# Side-chain changes in a minibinder for a bacterial Tox-SHH domain-containing protein

Target, a bacterial Tox-SHH domain-containing protein: MRKGEINYVHFNKTHKDSLPKPKGDGPNGGRLQSHHGLQQEWVKNNFSQYGYDSKLAPTITVETGKGLPHTIITNAQTARRNERVASGVGKWSTTLQEEMQFMVGDLTKAGFSRDTTSQVLEQQYKMLDKLGVKYERIDY

Starting binder: QVRFRGVVHENPDEYFDFRAEIAKIFLRKQGILGDDELVSDDDIEDVSEYVEENASDDMRRYLLREYERR

Here is the predicted structure of the unmutated complex.
Amino acid sequence: MRKGEINYVHFNKTHKDSLPKPKGDGPNGGRLQSHHGLQQEWVKNNFSQYGYDSKLAPTITVETGKGLPHTIITNAQTARRNERVASGVGKWSTTLQEEMQFMVGDLTKAGFSRDTTSQVLEQQYKMLDKLGVKYERIDY
Amino acid sequence: QVRFRGVVHENPDEYFDFRAEIAKIFLRKQGILGDDELVSDDDIEDVSEYVEENASDDMRRYLLREYERR
């Protein structure tokens, strides 16, 4: 955990090997979860041609619970998805660039440092590079 | 394996919504999720995998019954 950061964090190279095992309780009364930068269902809907396997995707272990980081991210993700549906478009109709921008915004809103957010993005870029996906790096 | 919904595999959005509701019901039953909390993407996938591999027939029937009530 970086100096000055109050939220639990652990960077995982893959979801299937994410730490700790078992996840268990977090330090703030919540539960620990392995969070994907790119949502698993979005990948299923948009990246089928690349063989993107979310079990092999990088994750960040964070804490879920009322007022805790993973719940803040979840609420933001759900609200945006509900707005798309209400506007008559598909649940997963966002672009990769939009999803990466949302990833940055959600982590910032959840209270993670710029350094933590950068590491999440860099891990995600490595997987995209490995699969041959074209993208533009996010300037934030 | 007990199928939770007959056409759910043919419509990905309906299947996602079904899995999200099942995850909510399951985690609430386990005392893990509060009544007004949303399930995360990770909850949905983790619970789906657990239920598929480990749930008893009684648990599967409970989950489907609660889903149909909504």

All structures and binding outcomes described here are computational predictions, and none comes from an assay.

## Helix 1 and the acidic face of helix 2

The first mutant is F16R/S40N. Binder Phe16, in helix 1, packs against target Glu41, Arg81, Lys91 and Trp92, while loop residue Ser40 rests on target Thr74. The mutant scores far below the starting design and has no reliable docked position. An arginine may be repelled by the two basic target side chains, though S40N could also contribute.

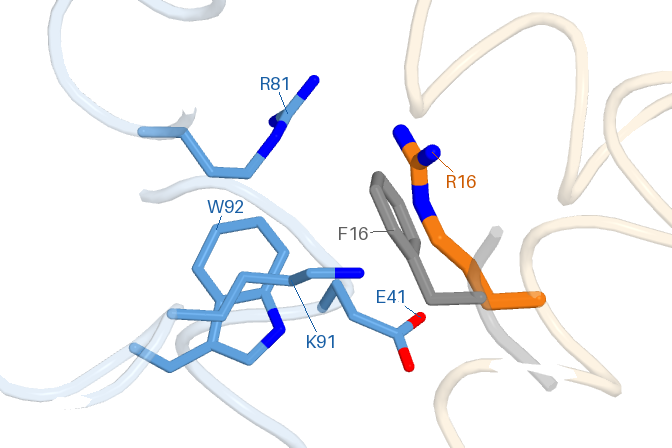
F16R beside target Glu41, Arg81, Lys91 and Trp92, with the old side chain gray, the new one orange and target residues blue. These views use one predicted model apiece and draw its polar contacts as dashes; the text counts only contacts that most of the models share.

In D17S/L33V/E49Q, the replaced Asp17 forms a salt bridge with target Lys91, whereas Leu33 and Glu49 only graze target Arg31 and Lys55, respectively. Computed binding goes down sharply, and the model cannot place the binder with confidence. Removing two acids near target lysines is a plausible cause.

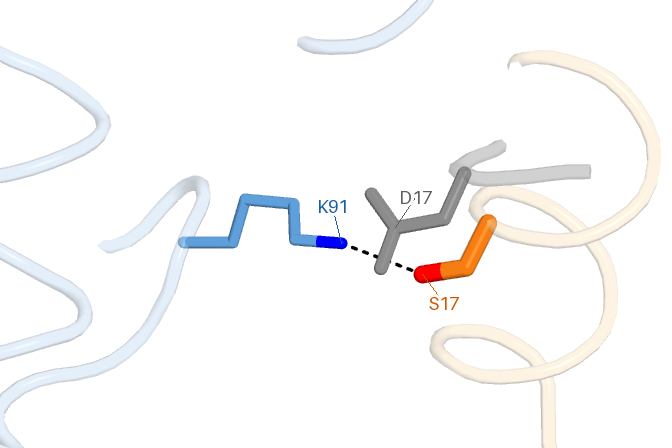
D17S with target Lys91.

F16G/E45K alters the Phe16 contact along with binder Glu45, in helix 2, which packs on target Gln40 and pairs with Lys44. This mutant greatly underperforms in silico, leaving the binding geometry uncertain. Glycine offers no side chain for packing and tends to destabilize helices, and the new lysine would face a like charge.

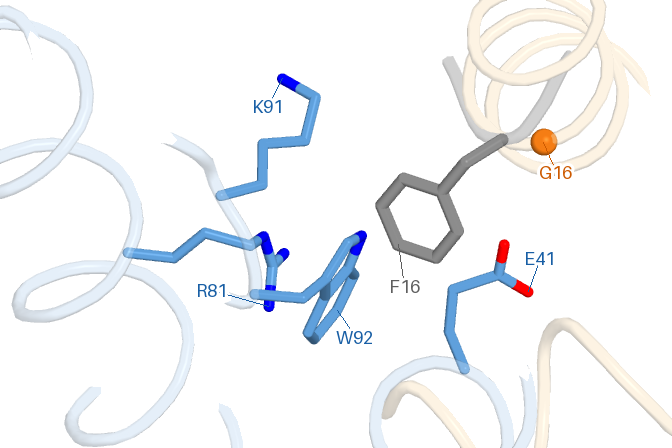
F16G, laid onto the earlier design's pose, with target Glu41, Arg81, Lys91 and Trp92.

H9F/V39P/D42Y spans three parts of the binder. His9, in strand 2, has no stable target contact, loop residue Val39 brushes target Thr74, and Asp42 in helix 2 hydrogen-bonds to target His36, Gln40 and His70. The combination is expected to hurt severely, and no dependable complex emerges. Tyrosine may be too bulky for the polar site around Asp42.

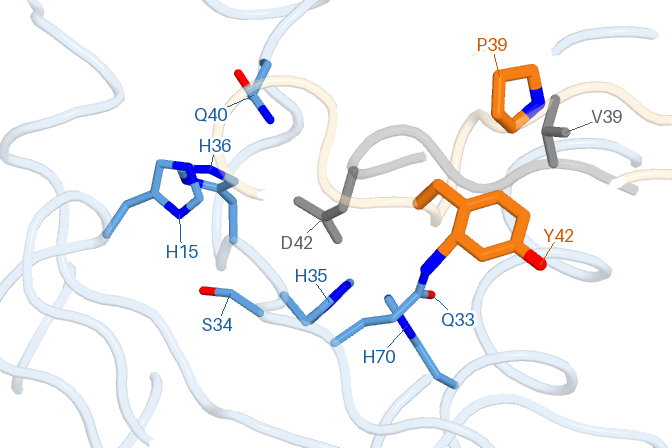
D42Y and V39P near target residues including His35, His36, Gln40 and His70.

S40L/D43Q replaces the serine on target Thr74 and binder Asp43, which forms a salt bridge with target Arg31 and a hydrogen bond with Gln33. It scores far below the starting design, without a trustworthy pose. Glutamine cannot keep the charge pairing, and leucine may crowd the serine's position.

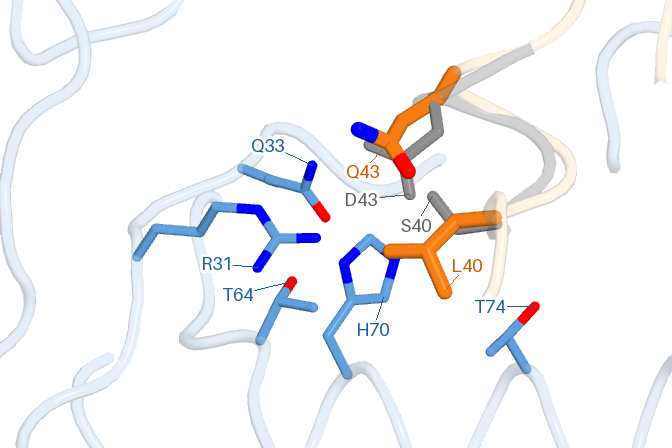
S40L and D43Q with target Arg31, Gln33, Thr64, His70 and Thr74.

## The connecting loop and the patch around target Glu41

The next mutant is R19E/L38F. Binder Arg19, in helix 1, pairs with target Glu41 while lying near the like-charged Lys44, and loop residue Leu38 packs on target Asn75 and Thr78. Computed binding goes down steeply. Phe38 keeps the leucine's partners and binder Asp42 gains packing on target His35, but Glu19 now sits near the acidic Glu41. Turning attraction into repulsion is the likelier cause.

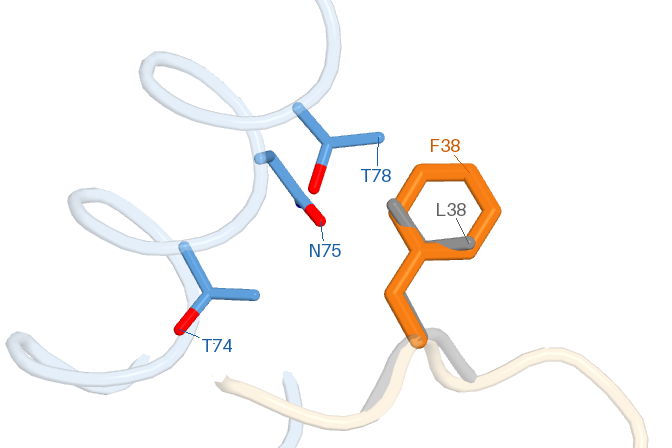
L38F against target Thr74, Asn75 and Thr78.

E37S/D42H changes binder Glu37, a loop residue that skims target Gly65 and Lys66, and the hydrogen-bonding Asp42. The mutant underperforms in silico by a wide margin, and its placement is unresolved. Like tyrosine, histidine substitutes a ring for a compact carboxylate, which may disrupt the bonds to target His36, Gln40 and His70.

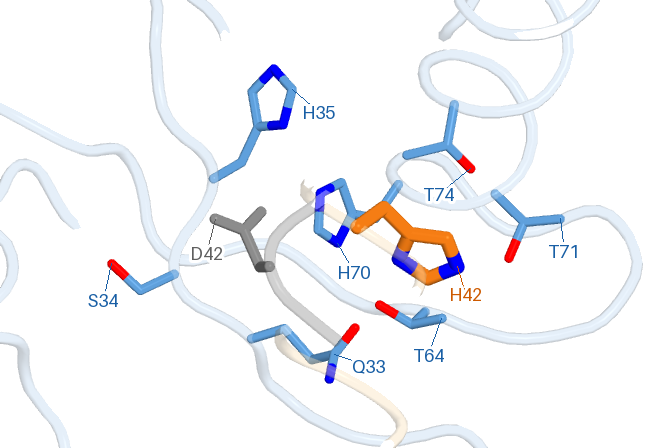
D42H among target residues including Gln33, His35, His70 and Thr74.

V7F/E45Q combines a change at binder Val7, a strand residue with no steady target contact, with one at Glu45, the partner of target Gln40 and Lys44. It scores above the starting design and becomes the working design. Phe7 makes no lasting contact either, while Gln45 keeps the packing on Gln40 and hydrogen-bonds to both target Glu41 and Lys44. An amide can donate to the acid and accept from the base, which may explain the gain, although V7F is not tested separately.

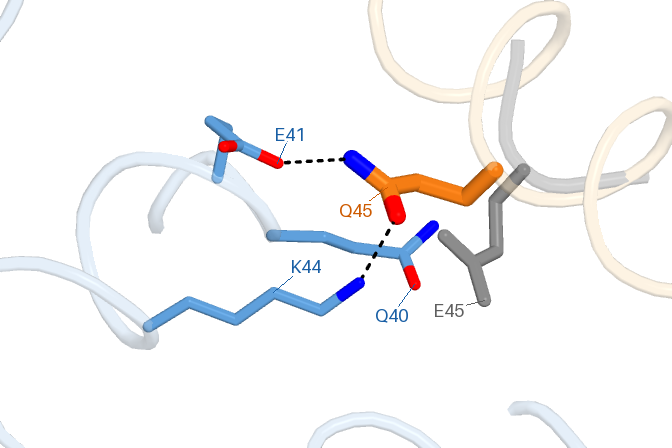
E45Q with target Gln40, Glu41 and Lys44.

L33F/E49K alters binder Leu33, at the fringe of target Arg31, and Glu49, which in the working design forms a salt bridge with target Lys55. The pair is expected to hurt badly, and docking becomes unreliable. Lysine facing lysine is a likely penalty, and the larger loop residue may add to it.

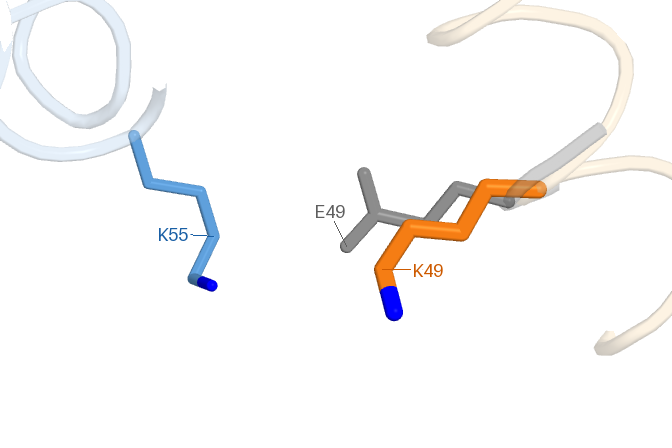
E49K beside target Lys55.

## Helix 1 against target Lys91 and Trp92

D13A/R19A shortens two binder side chains: Asp13, which packs on target Lys91, and Arg19, which pairs with target Glu41. Computed binding goes far down. Neither alanine holds a steady contact, suggesting that at least one of these positions needs more reach or a charge.

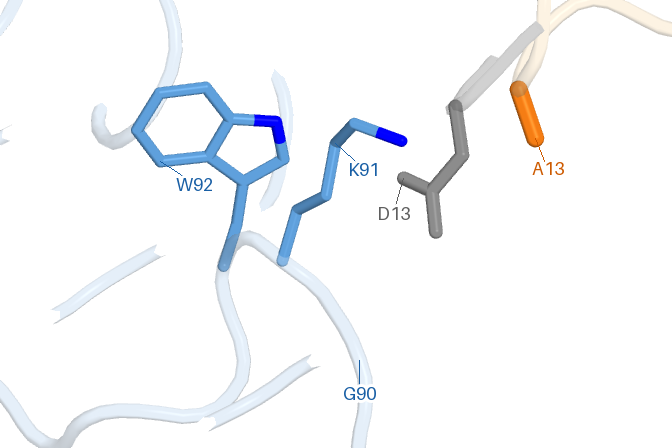
D13A near target Gly90, Lys91 and Trp92.

F16M/I32L changes the Phe16 ring and binder Ile32, a loop residue lying on target Arg31. The mutant scores below the working design. Leu32 still packs on Arg31 and adds a hydrogen bond to it through its backbone, but Met16 retains only target Glu41. Binder Gln45 and Glu49 gain bonds to target Ser54, while binder Asp13, Glu37 and Gln45 lose contacts with target Lys91, Arg31 and Glu41, respectively. A flexible chain probably covers the Lys91 and Trp92 surface less well than a flat ring.

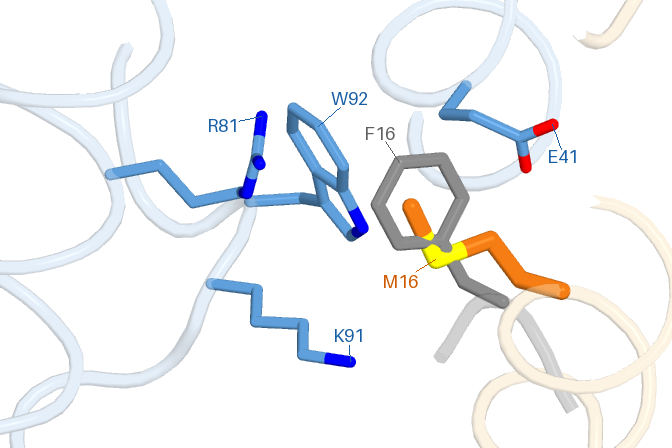
F16M with target Glu41, Arg81, Lys91 and Trp92.

H9F/F16Y revisits the noncontacting His9 and the same ring in helix 1. It outperforms the working design in silico, and both changes are carried forward. Phe9 stays clear of the target. Tyr16 packs on target Glu41, Lys91 and Trp92, though no longer Arg81, and binder Asp13 gains a hydrogen bond to the Lys91 backbone. Binder Asp41 loses packing on target Gln40, and Asp42 loses bonds to His35 and His70. Keeping a ring while adding a hydroxyl may suit this partly charged surface, but H9F could share the credit.

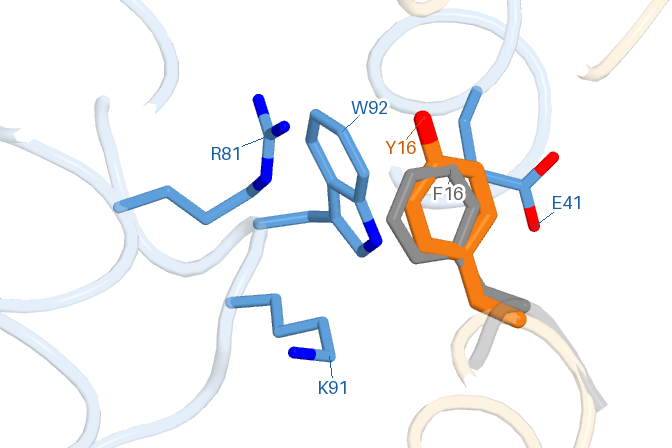
F16Y with target Glu41, Arg81, Lys91 and Trp92.

## Helix 2 and its neighboring contacts

D42E/D43E/Q45I changes three residues in helix 2. Asp42 bonds to target Gln40, Asp43 to Arg31 and Gln33, and Gln45 to Glu41 and Lys44. Computed binding goes down. Glu42 shifts to target His35, His70 and the His36 backbone, Glu43 keeps its partners, and Ile45 only packs on Gln40 and Glu41. Binder Asp46 gains bonds to target His15 and Gln40. The added contacts may not make up for the lost bonds at position 45 and the greater flexibility of the longer acids.

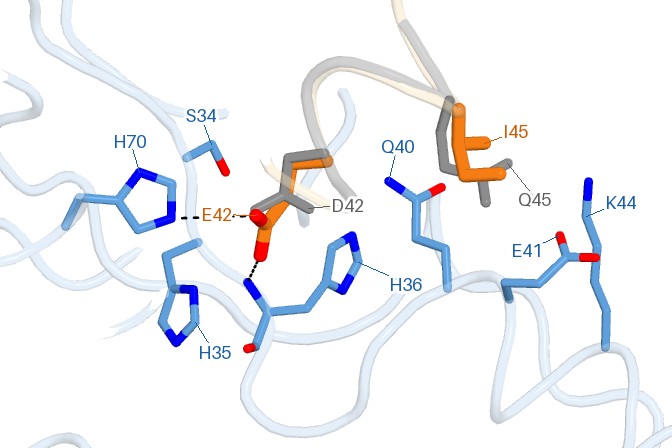
D42E and Q45I with target residues including His35, His36, Gln40, Glu41, Lys44 and His70.

D43K/Q45R replaces the binder's partners for target Arg31 and Gln33 (Asp43) and for Glu41 and Lys44 (Gln45). It scores far below the working design, with no convincing binding mode. Both new positive charges would approach basic target residues, so repulsion is a reasonable explanation.

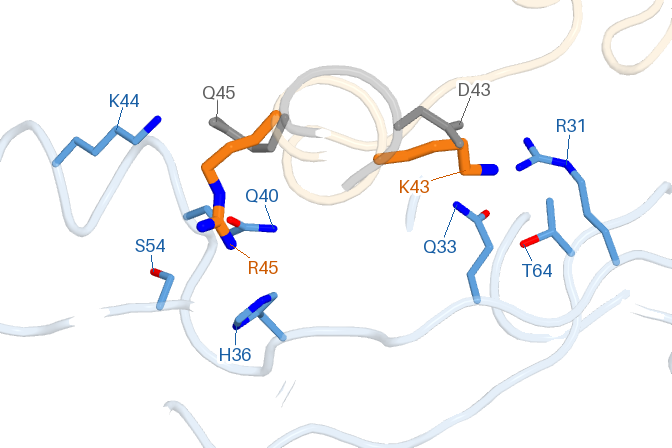
Q45R and D43K, laid onto the earlier design's pose, near target residues including Arg31, Gln33, Gln40 and Lys44.

R19Y/E49T changes the binder residues that form salt bridges with target Glu41 and Lys55. The mutant underperforms heavily in silico. Neither new residue engages the target steadily, and binder Asp13 and Leu38 lose hold of target Lys91 and Asn75, respectively. Asp42 regains target His35 and His70, which apparently cannot offset the missing charge pairs.

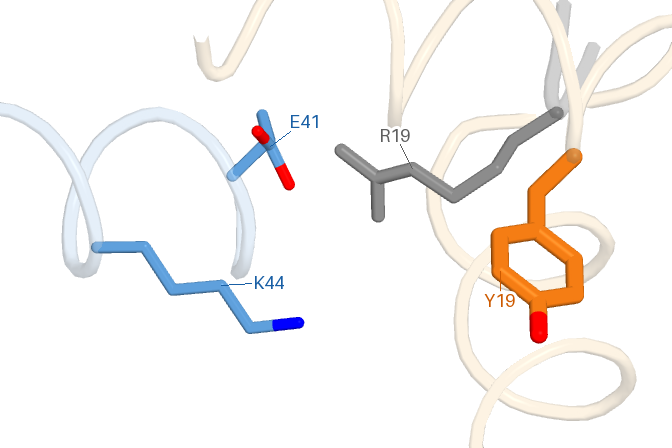
R19Y near target Glu41 and Lys44.

P12Q/G34D/V39P involves binder Pro12 in helix 1 and Gly34 in the loop, neither in steady contact, and Val39 at the edge of target Thr74. The set is expected to help, and it joins the working design. No new contact appears, and binder Leu38 loses target Asn75, so the contacts do not explain the gain. Altered helix or loop preferences are one possibility. With V39P and H9F both now accommodated, D42Y is the main suspect in the earlier H9F/V39P/D42Y result.

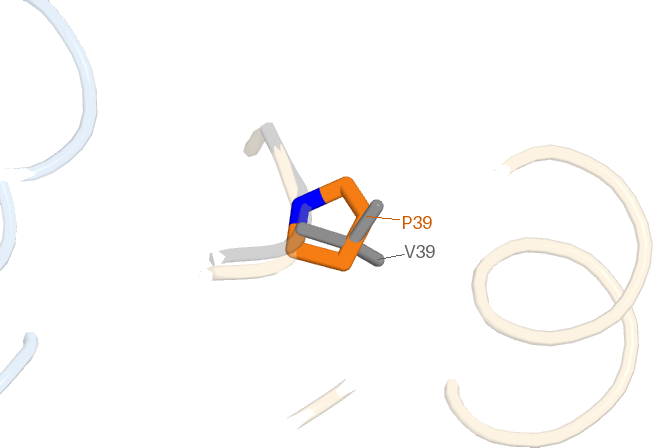
V39P, with no target residue close enough to be drawn.

Y16L/D42H/Q45H replaces binder Tyr16, on target Glu41, Lys91 and Trp92; Asp42, bonded to His36 and Gln40; and Gln45, bonded to Glu41 and Lys44. Computed binding goes down drastically, and the complex is no longer well defined. Losing the ring at 16, the acid at 42 or the amide at 45 could each be responsible.

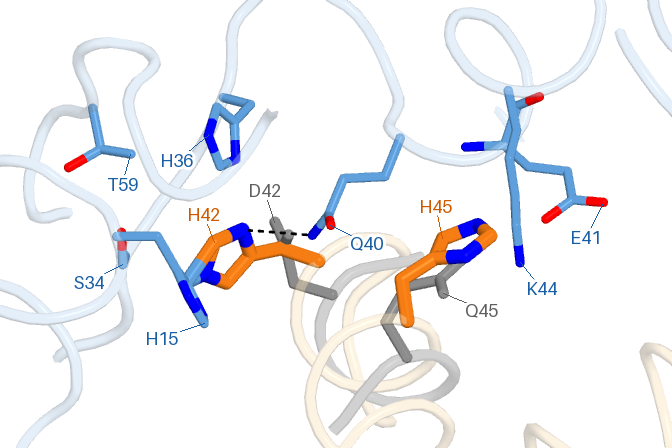
D42H and Q45H with target residues including His36, Gln40, Glu41 and Lys44.

## What the target favors

The best design carries V7F/H9F/P12Q/F16Y/G34D/V39P/E45Q. It scores far above the starting design and has a confidently predicted interface.

Final binder: QVRFRGFVFENQDEYYDFRAEIAKIFLRKQGILDDDELPSDDDIQDVSEYVEENASDDMRRYLLREYERR

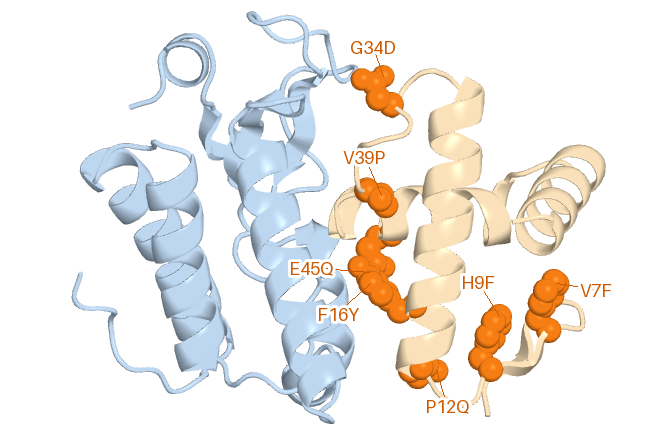
The final complex, with the target pale blue, the binder pale orange and side chains that differ from the start as orange spheres.

In binder helix 1, the predictions favor an aromatic residue at 16 against target Glu41, Lys91 and Trp92, flanked by Asp13 and Asp17 at Lys91, with Arg19 paired to Glu41. In the loop, Ile32, Leu38 and the small Ser40 rest on target Arg31, Thr78 and Thr74, respectively.

In helix 2, they favor Asp41 against target Gln39 and the backbone of Gln40 and Glu41, and short acids at 42 (for His36 and Gln40) and 43 (for Arg31 and Gln33). A neutral amide suits position 45, between target Glu41 and Lys44, and Glu49 complements Lys55.

The predictions disfavor nonaromatic residues at 16, rings at 42, positive charges at 43, 45 or 49, and removal of the salt bridges at 17, 19 or 49. Every mutant combines changes, so these preferences for single positions remain inferences.